Substitutions in a minibinder against a Pseudanabaena carrier domain-containing protein

The target is a carrier domain-containing protein from Pseudanabaena, and the sequence used may be one domain of it. Its site spans helices and loops that mix hydrophobic and acidic side chains. All structures and binding effects here are computed, and would need confirming by experiment.

Target sequence: MWVNQPINPDQFSQRPDLTNDEFLEGLYLSTENEFALAQKTVECCRRQLEKAYQVPTNKFYPNDSFLDIINLPNSDWDMLELVFALEETLGIDIGEEQVPNWTDKEMTLGKWIKEFISRVSQSSRVR

Starting binder, 63 residues: SEKEEIIAYNEEMAKEYGVTKEEADYVLNVVLKAMRKGRKMEELKFLVRLLLVHIVEEKRKAQ

Folding the sequences together gives this model.
């Protein structure tokens, strides 16, 4: 059973690389429409996290605790930056109701992305 | 002032979402920190709504 634990930056540097495609497989998506949206979302999320924490994108895993990532020391994390980057990448307006809560202790990066895709797919806003 | 504008907006939205004064004050504190970092008014208003939505969602889960 996988257990959420505090993230240590040194542990990130020693992880095997996980490609975006391998990350996507870990989301267990059920439709091609979700898959296309997920490709862009995963890339954007991992890039924003790399920017905020100076950790290579390939080191972030779907089962990483989102709360633990954003509480790393020296974080320049800003959820608004992620949301706005997603709007630009996806070409949509993102409403507040479409952004899953990231402060839930059980929320992983993969769960957050999957929930976000679900919310956007059900109520897309045209820009 | 921009501070007066976001305080008024926070109060208006907190009333619409039906959150407690303590919850509204929490949201305002977070939003004022973002304002001091140079966030634009439209971004601050989105943050108000985002945090309020999450408060409501968490209360529904706690039932």
């Amino acid at each position: 059973m996988w257990v959420n634990q505090p993230i240590n930056p040194d542990q990130f540097s020693q992880r095997p690389d996980l490609t975006n495609d391998e990350f996507l497989e870990g989301l267990y998506l059920s439709t091609e429409n979700e898959f296309a949206l997920a490709q862009k979302t995963v890339e954007c999320c991992r890039r924003q996290l790399e920017k905020a924490y100076q950790v290579p994108t390939n080191k972030f895993y779907p089962n990483d605790s989102f709360l633990d990532i954003i509480n790393l020391p020296n974080s320049d994390w800003d959820m608004l930056e992620l949301v706005f980057a997603l709007e630009e990448t996806l070409g949509i307006d993102i409403g507040e109701e479409q952004v899953p809560n990231w402060t839930d202790k059980e929320m992983t990066l993969g769960k957050w992305i999957k929930e976000f895709i679900s919310r956007v797919s059900q109520s897309s806003r045209v820009r | 002032s921009e501070k007066e504008e976001i305080i008024a907006y926070n109060e208006e939205m907190a009333k619409e979402y039906g959150v407690t004064k303590e919850e509204a004050d929490y949201v305002l504190n977070v939003v004022l920190k973002a304002m001091r970092k140079g966030r634009k008014m439209e971004e601050l208003k989105f943050l108000v709504r985002l945090l309020l939505v999450h408060i409501v969602e968490e209360k529904r889960k706690a039932q």

The binder initially engages mostly through helix 3, which runs from the target's Leu80 and Phe84, past Glu96, to the loop spanning Val99 to Asp104. Each round modifies the parent, the best design so far, and is compared with it.

Round 1 tests F46I+L47I+E58N, and the prediction is a large setback. In the parent's helix 3, Phe46 covers the target's Leu80, Val83, Gly95 and Glu96, Leu47 touches Leu80, and Glu58 hydrogen-bonds to Asn101. The variant has no reliable placement on the target. Losing the aromatic ring may leave the hydrophobic patch poorly covered, but no substitution is isolated.

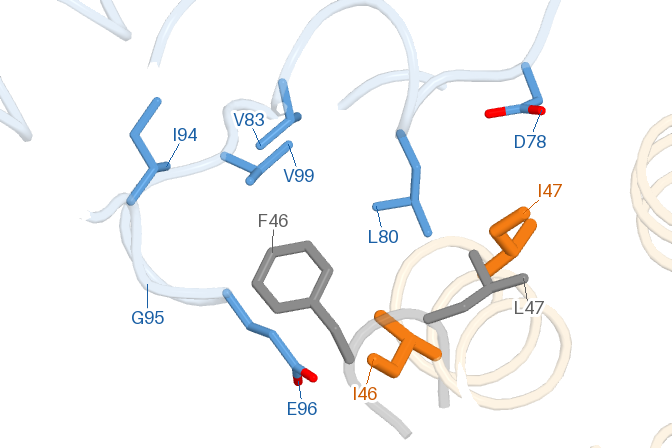
F46I and L47I near the target's Leu80, Val83 and Glu96, with old side chains gray, new ones orange and target residues blue. Only one of the repeated predictions is pictured each time, with dashes for its possible hydrogen bonds; the description keeps to bonds found in a majority of the models.

In round 2, as a result of R39Y+L51W+H54N, predicted affinity increases. In the binder's loop, Tyr39 trades arginine's salt bridges to the target's Asp78 and Glu81 for packing against Leu80 and Phe84, while binder Lys37 picks up Asp78. On helix 3, Trp51 lies against the target's Trp102 and Thr103, where leucine only grazed Trp102. Asn54 gives up histidine's bond to the target's Val99 backbone but hydrogen-bonds along Asn101 to Thr103. Broader aromatic packing and a better polar fit may both contribute. This variant becomes the parent.

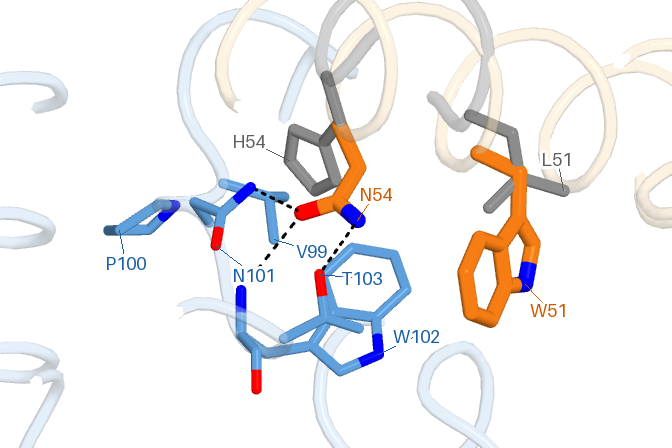
H54N and L51W beside the target's Asn101, Trp102 and Thr103.

Round 3 evaluates L50M+N54Q, and the computed verdict is detrimental. Binder Met50 keeps leucine's contacts with the target's Met79, Val99 and Trp102 but loses Glu96. Binder Gln54 still touches the target's Asn101 and Trp102, yet makes none of asparagine's hydrogen bonds, perhaps because its amide sits one carbon farther out. Binder Glu58 also ends up near the like-charged target Asp104.

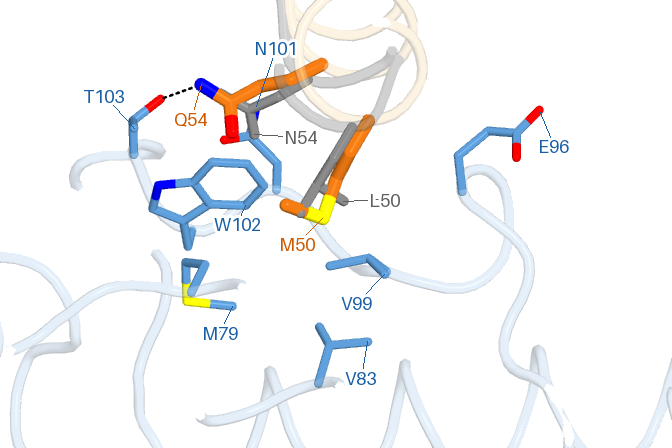
L50M and N54Q with the target's Met79, Val99, Asn101 and Trp102.

In round 4, predicted binding under Y39W+F46W+L50P is severely impaired. The replaced binder residues all contact the target's hydrophobic surface, from Leu80 and Phe84 across to Val99 and Trp102, and no dependable complex emerges. Proline lacks a backbone amide hydrogen and probably disrupts helix 3, while the tryptophans may also be too bulky.

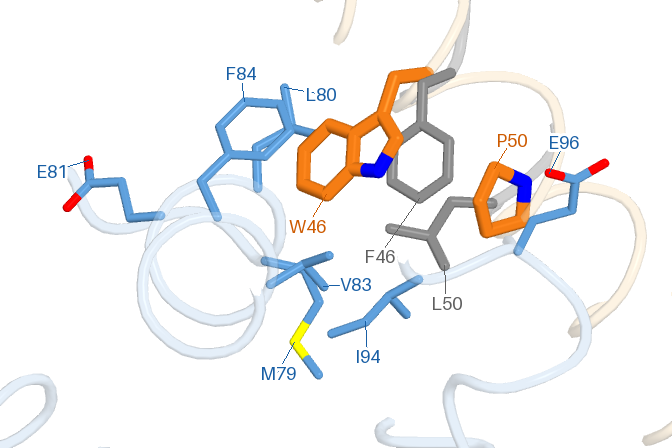
F46W and L50P, laid onto the parent's pose, near the target's Met79, Leu80 and Val83.

For A34V+E58N in round 5, the modelled result is an improvement. On binder helix 2, Val34 reaches the target's Asp78, where alanine made no lasting contact. Binder Asn58 keeps glutamate's hydrogen bond to the target's Thr103 and adds Asn101, although binder Asn54 loses a bond to that residue. A neutral amide plausibly suits a position so near the target's Asp104. Binder Arg36 also gains a salt bridge to target Asp76. Both substitutions are carried forward, and E58N now looks unlikely to explain round 1 on its own.

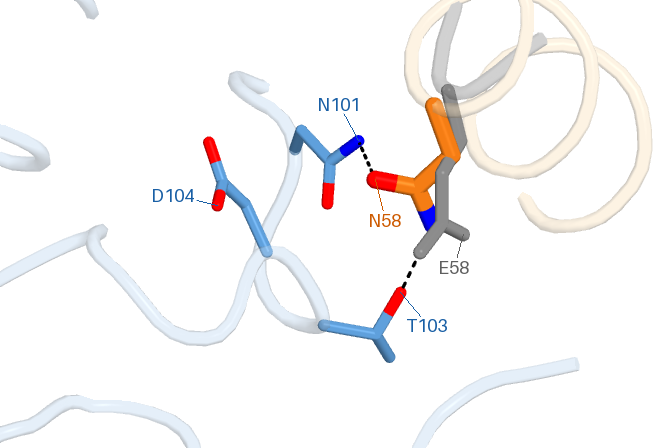
E58N with the target's Asn101, Thr103 and Asp104.

With E43R+F46A+L50F in round 6, expected affinity falls steeply. The parent's Glu43 rests against the target's Phe84, and its Phe46 and Leu50 cover the surface around Leu80, Val83 and Val99. The variant cannot be placed with confidence. Alanine probably leaves a gap that a ring one helical turn away cannot fill, and the charge reversal is a further unknown.

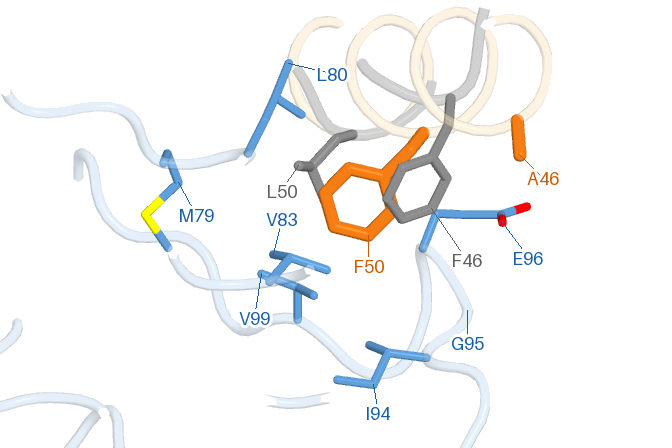
L50F and F46A among the target's Met79, Leu80, Val83 and Val99.

Round 7 assesses Y17W+L47K+R49A, and the prediction is strongly detrimental. The binder's Tyr17, on helix 1, only brushes the target's Glu96, but its Arg49 forms a salt bridge there and its Leu47 contacts the target's Leu80. No credible pose results. Removing an ion pair and putting a charge against a hydrophobic residue are both plausible causes.

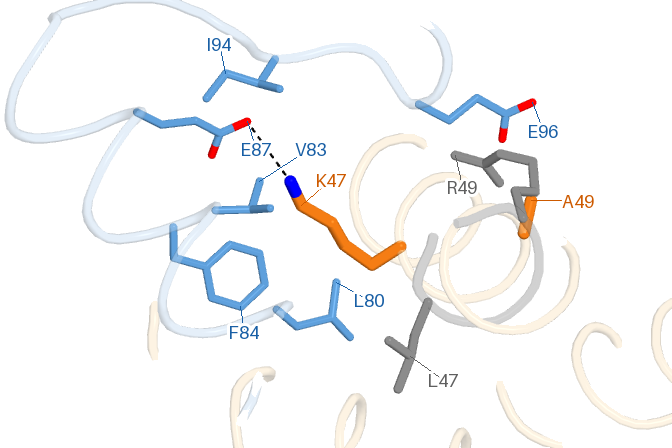
L47K and R49A near the target's Leu80, Phe84 and Glu96.

In round 8, computed binding under L50I+V53Y+N54T is roughly preserved. Binder Ile50 exchanges contact with the target's Met79 for Trp102, and binder Tyr53 extends valine's contact with Glu96 to Glu97. Binder Thr54 stays against the target's Asn101 and Trp102 without asparagine's hydrogen bonds. Either new packing offsets that loss or those bonds are not essential. The parent is retained.

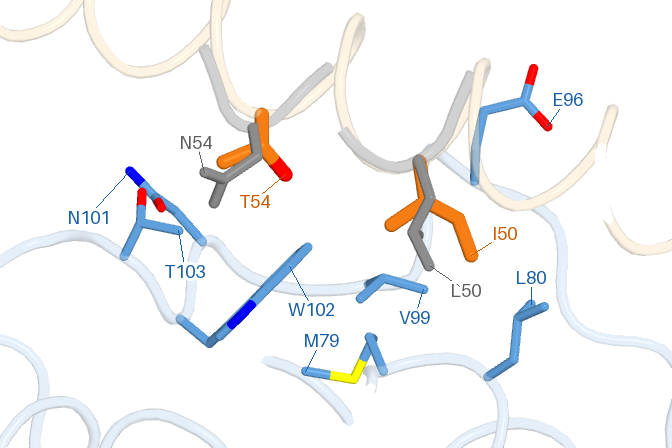
L50I and N54T with the target's Glu96, Val99, Asn101 and Trp102.

The predicted outcome of K37H+R49K+K61W in round 9 is a major setback. On binder helix 2, His37 hydrogen-bonds to the target's Asp78 but loses lysine's salt bridges to Asp78 and Glu81. Binder Trp61 hardly reaches the target's Asp104, with which lysine paired, whereas binder Lys49 keeps the salt bridge to Glu96. The likely cost is the removal of positive charge facing acidic residues at both ends of the site.

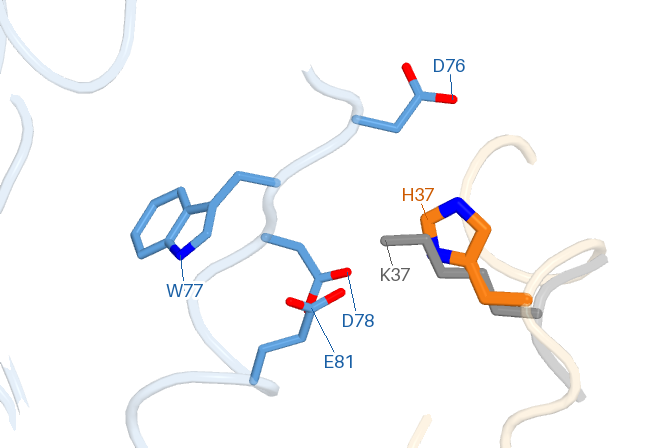
K37H beside the target's Asp76, Asp78 and Glu81.

Under E22K+Y26F+R36Q in round 10, predicted affinity holds about level. All lie on binder helix 2. Position 22 has no persistent target contact either way, and Phe26 loses only tyrosine's faint touch on the target's Trp2. Binder Gln36 drops the salt bridge to the target's Asp76, but binder Lys37 forms one instead, which may compensate. The parent is unchanged.

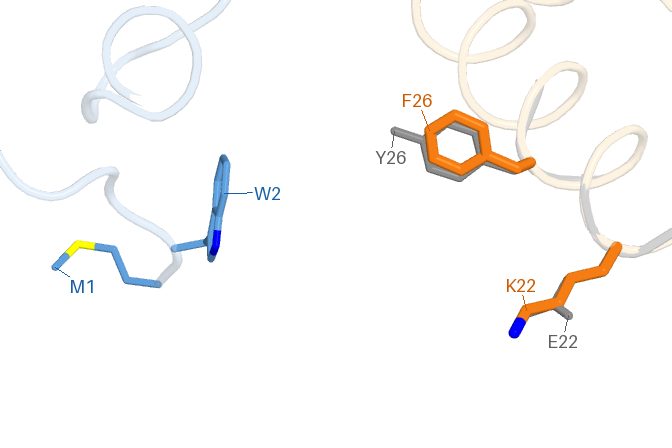
Y26F and E22K with the target's Met1 and Trp2.

Round 11 evaluates Y17F+V30Y+L50I, and the modelled verdict is beneficial. On binder helix 2, where valine had no stable contact, Tyr30 hydrogen-bonds to the target's Trp77 backbone and lies against Asp78. Binder Ile50 keeps the target's Met79, Glu96 and Val99 and adds Trp102, while binder Phe17 stays clear of the target. The binder's Asn54 and Glu57 gain bonds to the target's Thr103 and Asn101 backbone, respectively, though Asn54 loses a backbone bond to Asn101 and Arg36 its salt bridge. Tyrosine's reach and isoleucine's fit may both help. This variant is the new parent.

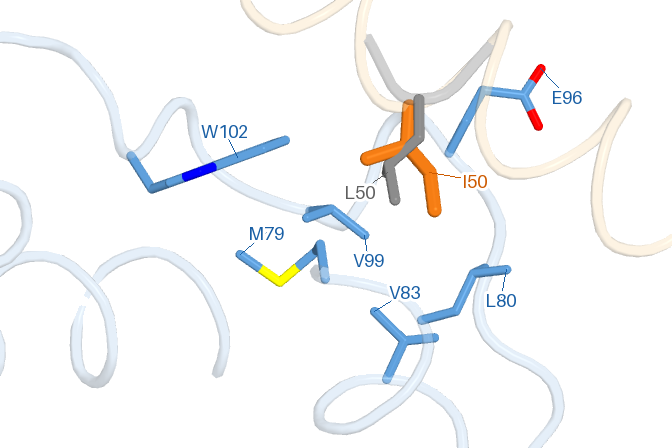
L50I among the target's Met79, Glu96, Val99 and Trp102.

In round 12, expected binding under Y39R+L47I+W51F is heavily impaired. Binder Arg39 forms a salt bridge to the target's Asp78 but loses tyrosine's contact with Phe84. Binder Ile47 still touches the target's Leu80, and binder Phe51 still meets Trp102 and Thr103. However, binder Tyr30 moves from the target's Trp77 and Asp78 to Trp102, and binder Lys37 loses Glu81. This suggests a shifted pose, which the large aromatics may have been preventing.

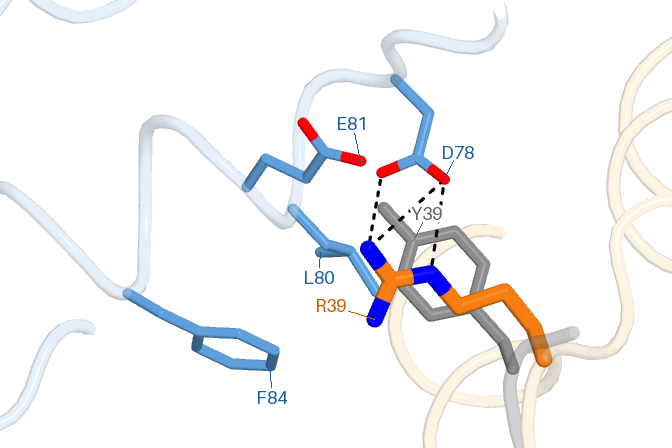
Y39R near the target's Asp78, Leu80 and Phe84, with the old binder laid onto the new pose.

For R49Y+I50W+K61Y in round 13, the computation gives a large setback. The variant removes the binder's salt bridges to the target's Glu96 and Asp104, and finds no well-defined pose. Tryptophan may also overfill the space that isoleucine occupies between the target's Met79, Val99 and Trp102.

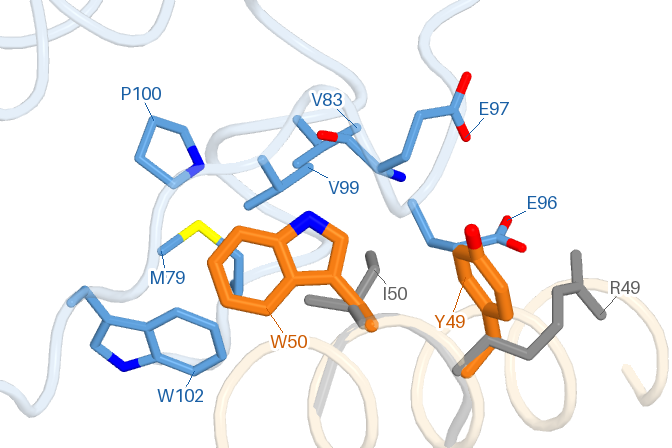
I50W and R49Y, laid onto the parent's pose, near the target's Glu96, Val99 and Trp102.

As a result of E43D+L47K+I50V in round 14, predicted affinity decreases sharply. The binder's placement is again uncertain. Aspartate and valine shorten side chains that reached the target's Phe84 and its Met79 to Trp102 surface, respectively. Lysine, as in round 7, puts a charge where leucine met the target's Leu80. Any of these could loosen the packing.

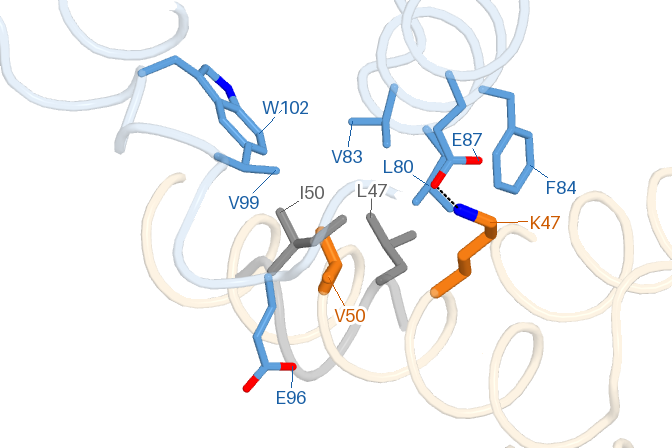
I50V and L47K near the target's Leu80, Val99 and Trp102.

Round 15 assesses K37R+N54Q+E57D, which is computed to be highly detrimental. Binder Arg37 pairs with the target's Asp76 and Asp78 but loses Glu81. Binder Gln54 bonds to the backbone of the target's Val99 and Asn101 instead of Trp102 and Thr103, and the shorter binder Asp57 loses the salt bridge to the target's Arg119. Contacts from the binder's Tyr30, Val34 and Ile50 also thin out. Side-chain length seems to matter here even when chemistry is conserved.

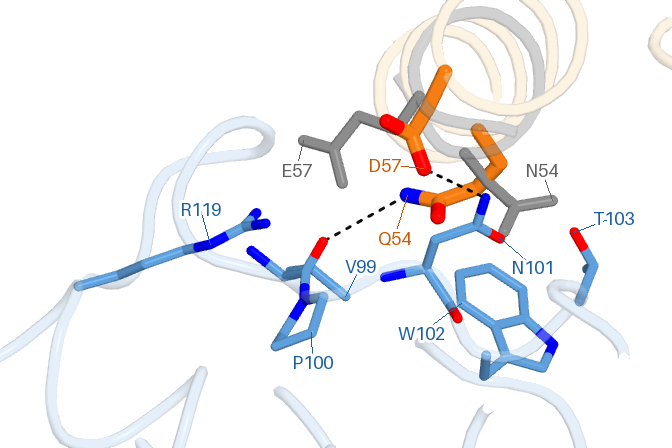
N54Q and E57D with the target's Val99, Asn101, Trp102 and Arg119.

In round 16, modelled binding under F46W+E57L is greatly impaired. Binder Trp46 keeps the target's Leu80, Val83 and Glu96 and gains Val99, but loses Phe84 and Gly95. Binder Leu57 cannot make glutamate's salt bridge to the target's Arg119 or its bond to the Asn101 backbone. The binder's Ile50, Val53 and Asn54 also lose contacts, so the larger ring may be displacing helix 3.

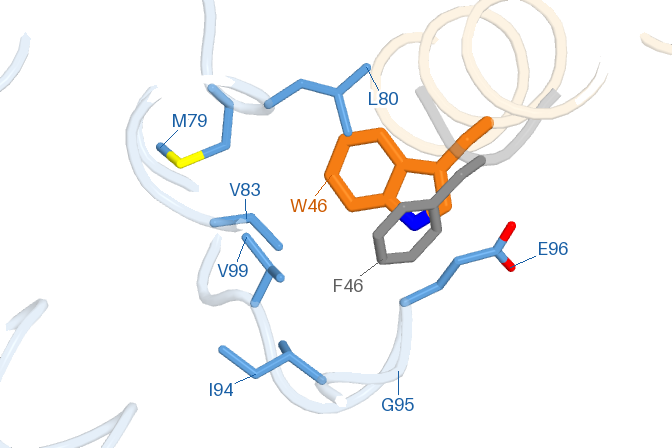
F46W among the target's Leu80, Val83, Glu96 and Val99.

The best design is that of round 11, carrying Y17F+V30Y+A34V+R39Y+L50I+L51W+H54N+E58N. It is predicted to bind far better than the start, with a confidently modelled interface.

Final sequence: SEKEEIIAYNEEMAKEFGVTKEEADYVLNYVLKVMRKGYKMEELKFLVRIWLVNIVENKRKAQ

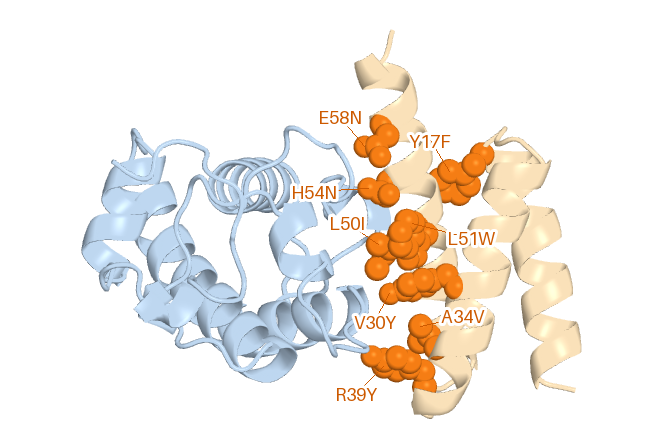
The final complex, with the target pale blue, the binder pale orange and side chains that differ from the start as orange spheres.

Because every round combines substitutions, preferences at single positions remain inferences. The predictions favor a closely fitted hydrophobic center on the binder: Phe46 and Leu47 against the target's Leu80 region, and isoleucine or leucine at 50 near Met79, Val99 and Trp102. Aromatics flank it, with binder Tyr39 at the target's Phe84, Trp51 at Trp102 and Tyr30 at Trp77 and Asp78, where binder Val34 adds contact.

Around this center, the predictions favor neutral, short polar side chains, such as binder Asn54 and Asn58, along the target's Asn101 to Thr103 loop. They also favor complementary charges: binder Lys37 for the target's Asp78 and Glu81, a basic residue at 49 for Glu96, Lys61 for Asp104 and Glu57 for Arg119. Binder positions 22, 26 and 36 appear tolerant. The changes to avoid are those seen only in variants predicted to bind worse: resizing Phe46, lysine or isoleucine at 47, proline, aromatics, methionine or valine at 50, glutamine at 54, and removing the charges at 37, 49, 57 or 61.